# Fitting a Minibinder to the Helices of LZIC

## The target and its site

The target is LZIC, a protein found across jawed vertebrates; the sequence used here may be only one domain of it. The binder is a 65-residue minibinder. Nothing here was measured at the bench: every structure, contact and change in binding is a computed prediction.

Target sequence: MASRGKTETSKLKQNLEEQLDRLMQQLQDLEECREELDTDEYEETKKETLEQLSEFNDSLKKIMSGNMTLVDELSGMQLAIQAAISQAFKTPEVIRLFAKKQPGQLRTRLAEMDRDLMVGKLERDLHTQQKVEILTALRKLGEKLTGEDEAFLSANAGAVLSQFEKVSTDLGSGDKVLALASFGVEKAKK

Starting binder sequence: MTLEEFIERMKEDPEFFERVLRFIREEMEKGGGSPRTARINLRYAFRTEFGINFMLLESYLRENR

Folding the sequences together gives this model.
């Protein structure tokens, strides 16, 4: 029999996922505007959005500490926020699929990108960037990677993404979230 | 609909233009929170209703005044 506790937890999770989705959509919209916005406006808007994500992550931490049964249900969302704040993931669609624990759709996206590269629709540098992001997301979601995929990650993962993997194994630290945000902002300004 | 088509329709159809303005006003009034939150909600609702990136529209309007 379904209980009121389970229904209330599902509704809370759904509301939190909707809040995250709005912030991710803003990041996506901002990146679509990158060439149209002046540099100061882009950087300021991005900084404000990342601050809101940091505040949201702090709220998640309080919710999780107050109700230990929610830790498993919200951990993926917290990891996705850390990915966004760190700027290790530059592709908002990948972050969104990661946050919603959509490994099947991540694999579908990867297959589409492989096809687009083969036919010349996708530039190789962008393909490499997004493939590294997708494979990292799949690994964090517990998916098995082939040896070929592991080799690709080893050869192509950048410093920021490698740092993300180290930090994300120690979940729930506001200080680590702020450190990642500072690292990402410093790189963007250069 | 492309941003260019959207803008052209706003220029050529006064009723559509008023509908867009009313949508923006109503969404900002719904906000109920901080102005920052209201803007995020507006941007999300605008893409849902019109399929348009509101930040691009704002940028275009500022540059073409």

The site on LZIC is mostly helical. One stretch runs from Gln19 to Glu36 and mixes polar and charged residues with a few greasy ones, such as Leu23, Leu30 and Cys33. A short loop follows at Leu37 and Asp38, and then a second stretch runs from Glu41 to Glu55, rich in glutamates.

The starting binder meets this surface with its third and fourth helices and the loop between them. On the binder, Ile40, Met55 and Leu56 supply greasy contacts, Asn53 hydrogen-bonds to the target's Asp29 and Glu32, and arginines 47 and 62 form salt bridges with target acids. Each candidate below changes two binder residues in the current lead, which at first is this starting design.

## The greasy center, from Arg22 to Cys33

The first candidate combines isoleucine 40 to valine with leucine 57 to phenylalanine. This double mutant should bind the target more avidly than the current lead, by prediction. Ile40 rests on the target's Arg22 and Gln26; Val40 keeps Arg22 and trades Gln26 for Leu23. That greasy pairing may help, but residue 57 touches nothing on the target before or after, so its share is unclear. Both substitutions carry forward.

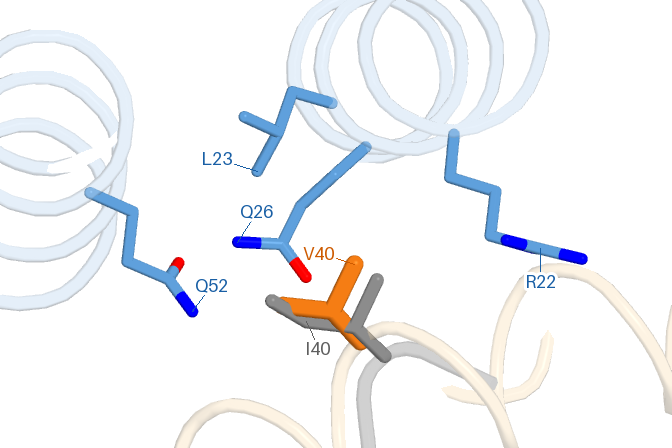
Close-up of isoleucine 40 to valine, with the old side chain gray, the new one orange and target residues Arg22, Leu23, Gln26 and Gln52 blue. Throughout, dashed lines are the polar contacts of just the one model drawn; some don't hold up in repeat predictions, and the text doesn't count them.

The next candidate carries methionine 55 to phenylalanine and serine 59 to valine. For this pair, the model expects binding to rise. Met55 already lies against the target's Gln26, Asp29, Leu30 and Cys33; Phe55 keeps all four and adds Thr45. Val59 still makes only light contact, now with Leu37 as well as Glu36. The broader aromatic side chain probably contributes, though the two changes are not separated. Both join the lead.

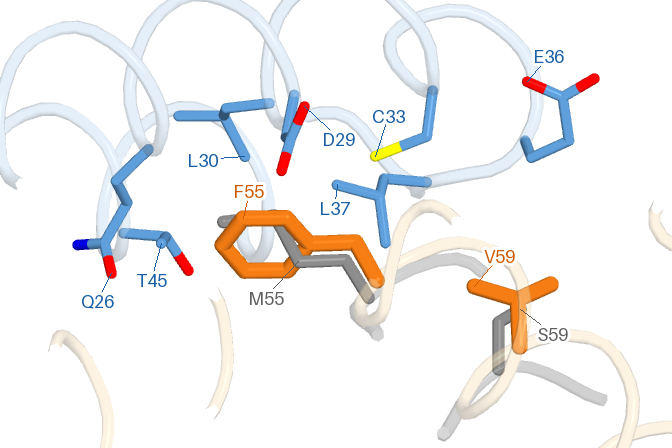
Close-up of methionine 55 to phenylalanine and serine 59 to valine, with target residues Gln26, Asp29, Leu30, Cys33, Glu36, Leu37 and Thr45.

Another candidate pairs asparagine 53 to arginine with phenylalanine 55 to leucine. Our model suggests that this combination severely hinders recognition of the target. Arg53 replaces asparagine's hydrogen bonds with salt bridges to the target's Asp29 and Glu32, while Leu55 keeps Asp29 and Leu30 but loses Gln26, Cys33 and Thr45. The likeliest reading is that the added charge doesn't make up for the lost contacts. The lead stays as it was.

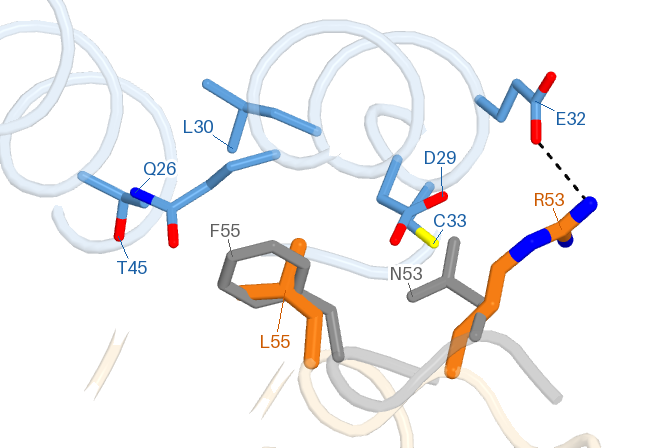
Close-up of phenylalanine 55 to leucine and asparagine 53 to arginine, with target residues Gln26, Asp29, Leu30, Glu32, Cys33 and Thr45.

## The polar edge and the Cys33–Glu36 stretch

Here asparagine 41 becomes glycine and arginine 43 becomes asparagine. As far as predicted binding to the target goes, the pair is detrimental. Asn41 hydrogen-bonds to the target's Arg22, and glycine, with no side chain, can only brush against it. Asn43 keeps the hydrogen bond to Gln26 but loses the packing there, perhaps because it is shorter than arginine. Neither substitution is kept.

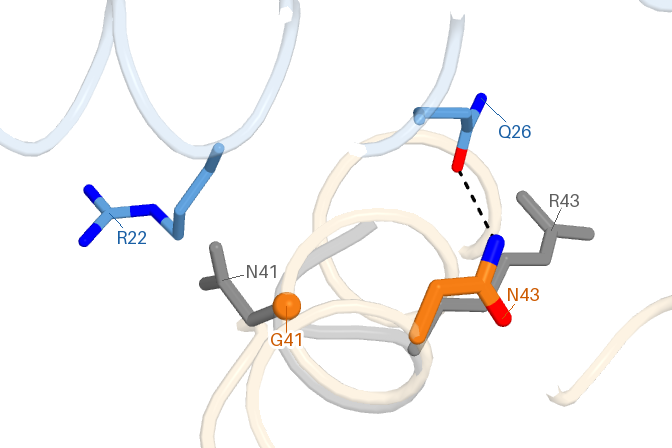
Close-up of arginine 43 to asparagine and asparagine 41 to glycine, with target residues Arg22 and Gln26.

The following candidate has leucine 56 to asparagine and glutamate 63 to glycine. Judged against the current lead, its predicted hold on the target is looser. Leu56 packs against the target's Cys33 and Glu36; Asn56 keeps Cys33 and swaps the Glu36 packing for a hydrogen bond. Gly63 gives up a glancing contact with Glu36. Replacing a greasy side chain with a polar one is a plausible cost, but the pairing leaves that unproven. The lead is unchanged.

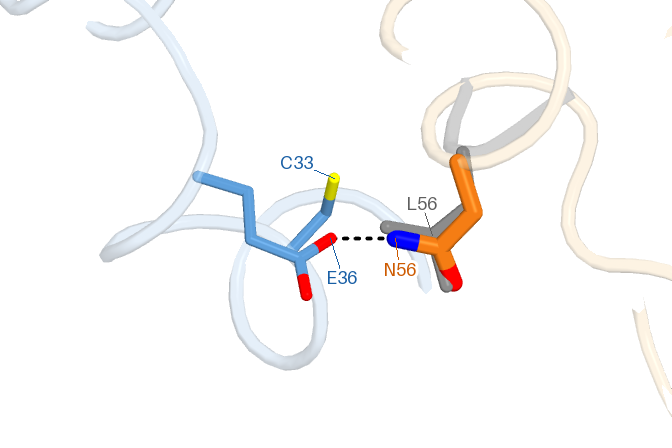
Close-up of leucine 56 to asparagine, with target residues Cys33 and Glu36.

## The glutamate-rich helix and the Asp29 side

Next come arginine 36 to asparagine and arginine 62 to serine. In this assessment, the binder is predicted to underperform the current lead by a wide margin. Arg36 packs on the target's Gln52 and forms a salt bridge with Glu55, while Arg62 forms one with Glu41. Asn36 and Ser62 carry no charge, and both salt bridges vanish. Losing two positive charges beside target acids may explain the drop, without saying which matters more. Both arginines stay.

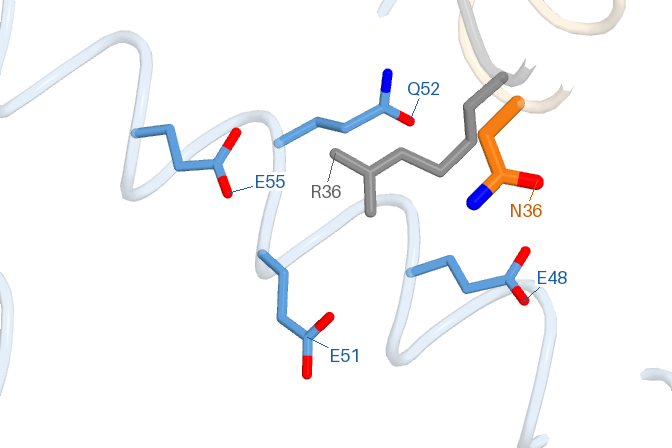
Close-up of arginine 36 to asparagine, with target residues Glu48, Glu51, Gln52 and Glu55.

Asparagine 53 to serine is tried with arginine 62 to lysine. This mutant should bind the target less avidly than the current lead, according to the model. Lys62 keeps the salt bridge with the target's Glu41. Ser53 still packs on Asp29 but loses the hydrogen bonds to that residue's backbone and to Glu32. The contact losses therefore sit at position 53, where the smaller side chain may reach less well. The lead keeps Asn53 and Arg62.

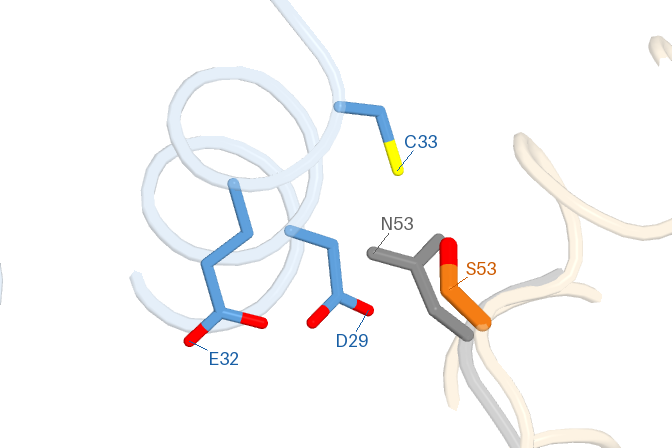
Close-up of asparagine 53 to serine, with target residues Asp29, Glu32 and Cys33.

Threonine 37 to leucine now joins phenylalanine 55 to isoleucine. For this candidate, the model expects binding to fall. Leu37 gains only a light touch on the target's Gln19 beside the existing one on Gln52. Ile55 picks up Leu37 of the target but gives up Gln26 and Thr45. Losing the larger aromatic side chain is the more visible change, though it was not tested alone. Neither substitution is adopted.

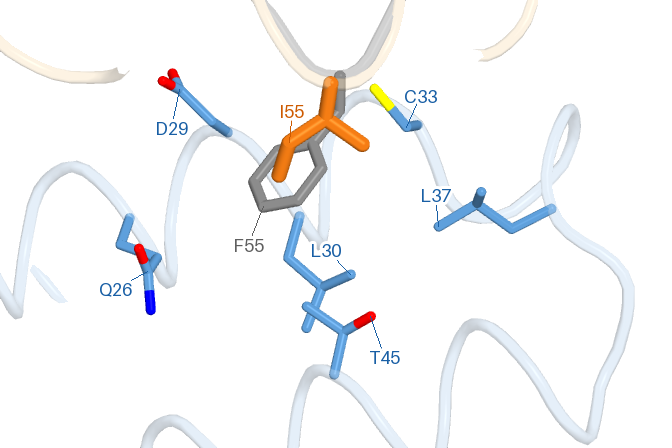
Close-up of phenylalanine 55 to isoleucine, with target residues Gln26, Asp29, Leu30, Cys33, Leu37 and Thr45.

## Around Glu36 and Glu41

This candidate brings phenylalanine 54 to proline and glutamate 63 to arginine. Our model suggests that the pair enhances recognition of the target. Pro54 makes only a slight contact with the target's Asp29. Arg63 hydrogen-bonds to the backbone of Glu36 and forms a salt bridge with Glu41, where Glu63 had merely grazed Glu36. Swapping a negative charge for a positive one near these acids is a reasonable explanation. Elsewhere, binder residues Ser34 and Arg36 gain contacts with Glu55, while Arg43 and Asn53 each lose a hydrogen bond. Both substitutions carry forward.

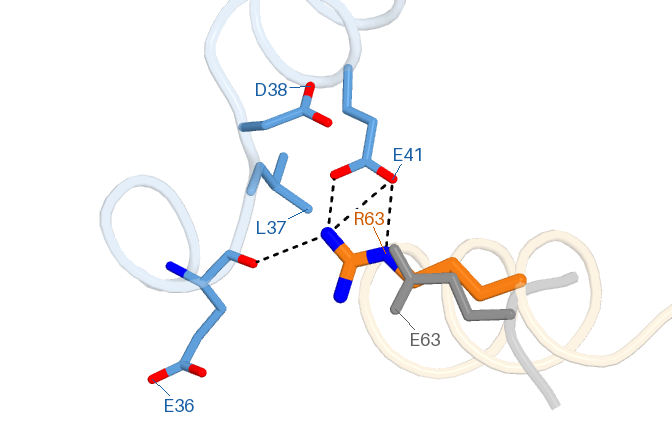
Close-up of glutamate 63 to arginine, with the old binder laid onto the new pose and target residues Glu36, Leu37, Asp38 and Glu41.

On this updated lead, tyrosine 44 to glutamine is combined with arginine 63 to histidine. As far as predicted binding goes, the combination is strongly detrimental. Gln44 still packs on the target's Arg22 and Gln25, but without an aromatic ring. His63 loses both the Glu36 hydrogen bond and the Glu41 salt bridge, and contacts between the binder and Glu55 disappear too. The loss at position 63 is the clearer one in the contacts, but tyrosine's part can't be excluded. The lead stands.

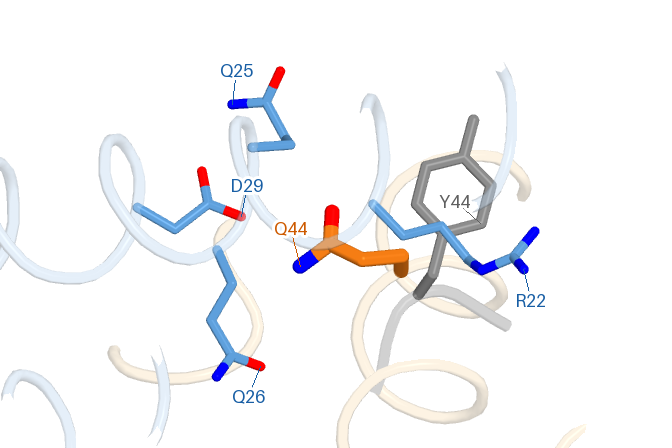
Close-up of tyrosine 44 to glutamine, with target residues Arg22, Gln25, Gln26 and Asp29.

## Asp29 and its neighbors

Arginine 47 to phenylalanine meets phenylalanine 55 to tryptophan. Judged against the current lead, the variant's predicted hold on the target is far looser. Arg47 packs on the target's Gln25 and Asp29 and forms a salt bridge with Asp29; Phe47 has no steady contact at all. Trp55, by contrast, keeps its neighbors and gains Cys33 and a hydrogen bond to the backbone of Gln26. The loss of charge opposite Asp29 may outweigh those gains. Arg47 and Phe55 remain.

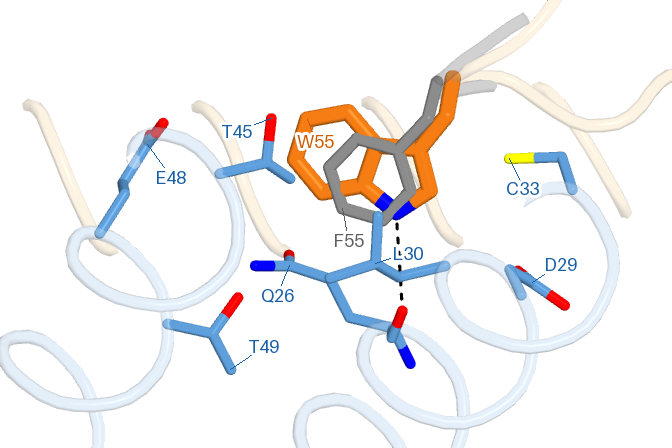
Close-up of phenylalanine 55 to tryptophan, with target residues Gln26, Asp29, Leu30, Cys33, Thr45, Glu48 and Thr49.

Asparagine 53 to glutamine is tested alongside arginine 63 to tyrosine. In this assessment, the binder is predicted to fall far behind the current lead. Gln53 keeps asparagine's contacts with the target's Asp29 and adds Cys33, so nothing obvious is lost there. Tyr63 only brushes Asp38, having given up the hydrogen bond to Glu36 and the salt bridge to Glu41. The uncharged replacement at 63 is the likelier problem. The lead is not altered.

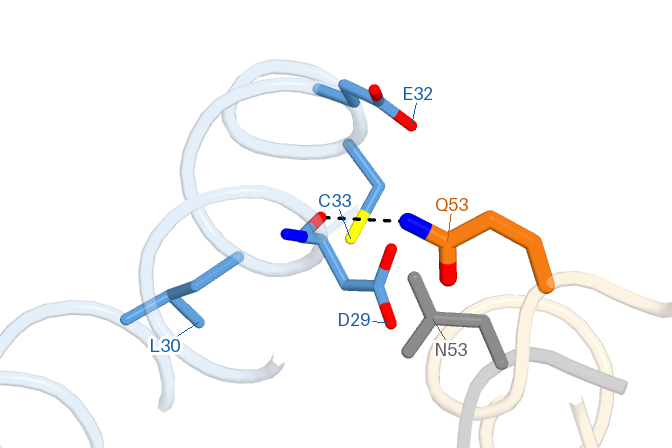
Close-up of asparagine 53 to glutamine, with target residues Asp29, Leu30, Glu32 and Cys33.

## The Glu51–Glu55 end

The next pair is phenylalanine 23 to leucine and arginine 36 to alanine. This mutant should bind the target less avidly than the current lead, in the model's view. Arg36 now forms salt bridges with the target's Glu51 and Glu55, and Ala36, small and uncharged, keeps only faint contacts. Residue 23 never touches the target, yet it could matter indirectly. Both original residues are retained.

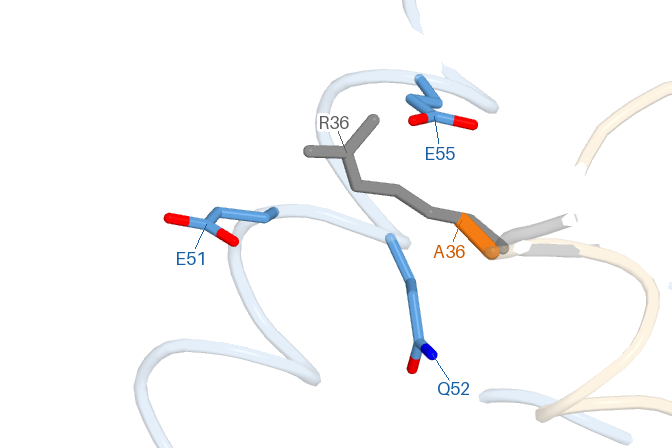
Close-up of arginine 36 to alanine, with target residues Glu51, Gln52 and Glu55.

Arginine 36 to alanine returns, this time with threonine 48 to glutamine. For this candidate, the model expects binding to hold. Ala36 again loses the salt bridges but keeps its backbone hydrogen bond to the target's Gln52, and residue 48 makes no steady contact either way. The contacts don't explain why losing two salt bridges costs so little. Arginine 36 may matter less than it appears, or glutamine 48 may compensate. With no predicted gain, the lead stays put.

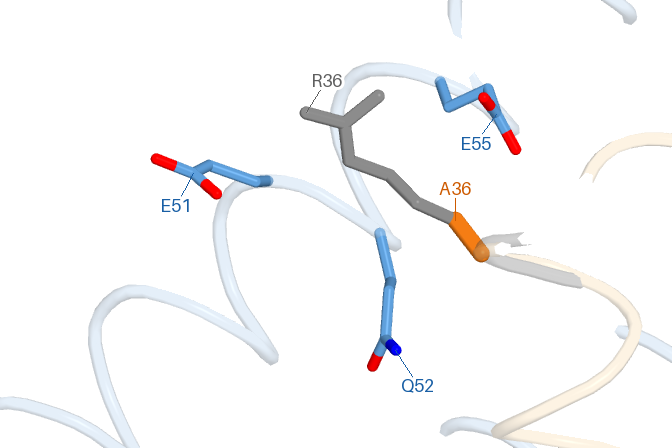
Close-up of arginine 36 to alanine in the variant that also carries glutamine 48, with target residues Glu51, Gln52 and Glu55.

Arginine 36 to serine is paired with arginine 43 to asparagine. Our model suggests that this double change hinders recognition of the target. Ser36 hydrogen-bonds to the target's Glu55 in place of the salt bridges, and Asn43 exchanges a salt bridge with Glu48 for a hydrogen bond to Gln26. Since alanine 36 could be tolerated, the lost charge at 43 is a plausible contributor, not a proven one. Both arginines are kept.

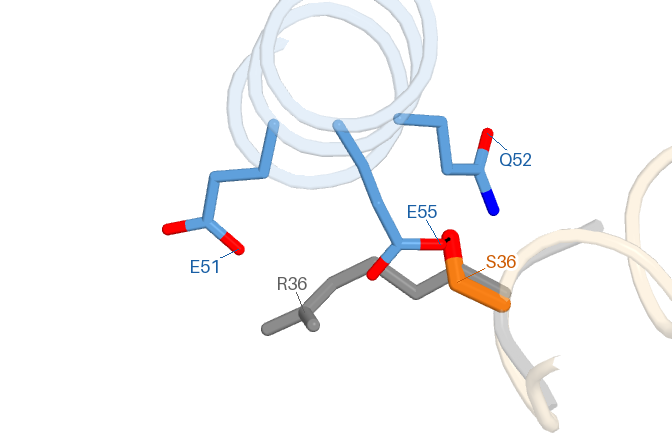
Close-up of arginine 36 to serine, with target residues Glu51, Gln52 and Glu55.

## Gln25, Asp29 and the Glu41 contact

Arginine 47 to phenylalanine reappears, here with arginine 63 to lysine. As far as predicted binding to the target goes, this pair is highly detrimental. Phe47 still packs on the target's Gln25 but loses Asp29 and its salt bridge. Lys63 keeps the positive charge yet makes no steady contact. Losing both charged links is a fair explanation, with no way to divide the blame. The lead is unchanged.

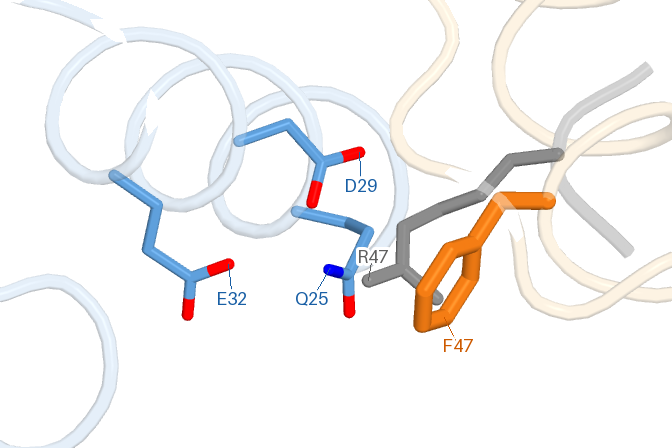
Close-up of arginine 47 to phenylalanine, with target residues Gln25, Asp29 and Glu32.

## The assembled interface

The best design overall is therefore the lead carrying valine 40, phenylalanine 55, phenylalanine 57, valine 59, proline 54 and arginine 63. Its predicted binding is far better than that of the starting design.

Final binder sequence: MTLEEFIERMKEDPEFFERVLRFIREEMEKGGGSPRTARVNLRYAFRTEFGINPFLFEVYLRRNR

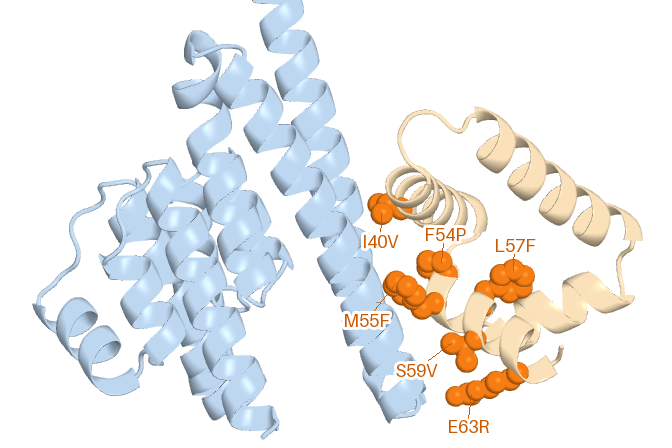
The whole final complex, with the target pale blue, the binder pale orange and the side chains that differ from the start shown as orange spheres.

## What this target wants from a binder

The predictions favor a greasy center with positive charge around it. At binder position 55, phenylalanine is the best choice seen: leucine and isoleucine cover less of the target, and tryptophan appears only in a poor pairing. Leucine 56 looks worth keeping greasy, and valine suits position 40.

Around that center, arginine is favored at 47, facing Asp29, and at 63, facing Glu36 and Glu41. No replacement for Arg63 kept its contacts, not even lysine. Arginine 43 also looks useful, since both pairs with asparagine there fare worse. Arginine 36 is less certain, because alanine was tolerated once.

Asparagine 53 is the safest choice beside Asp29; arginine, serine and glutamine all came in weaker pairs. What the predictions advise against is trimming the aromatic at 55 or removing positive charge opposite the target's acids, especially at 47 and 63. Because every candidate changed two residues, these are strong hints, not isolated effects.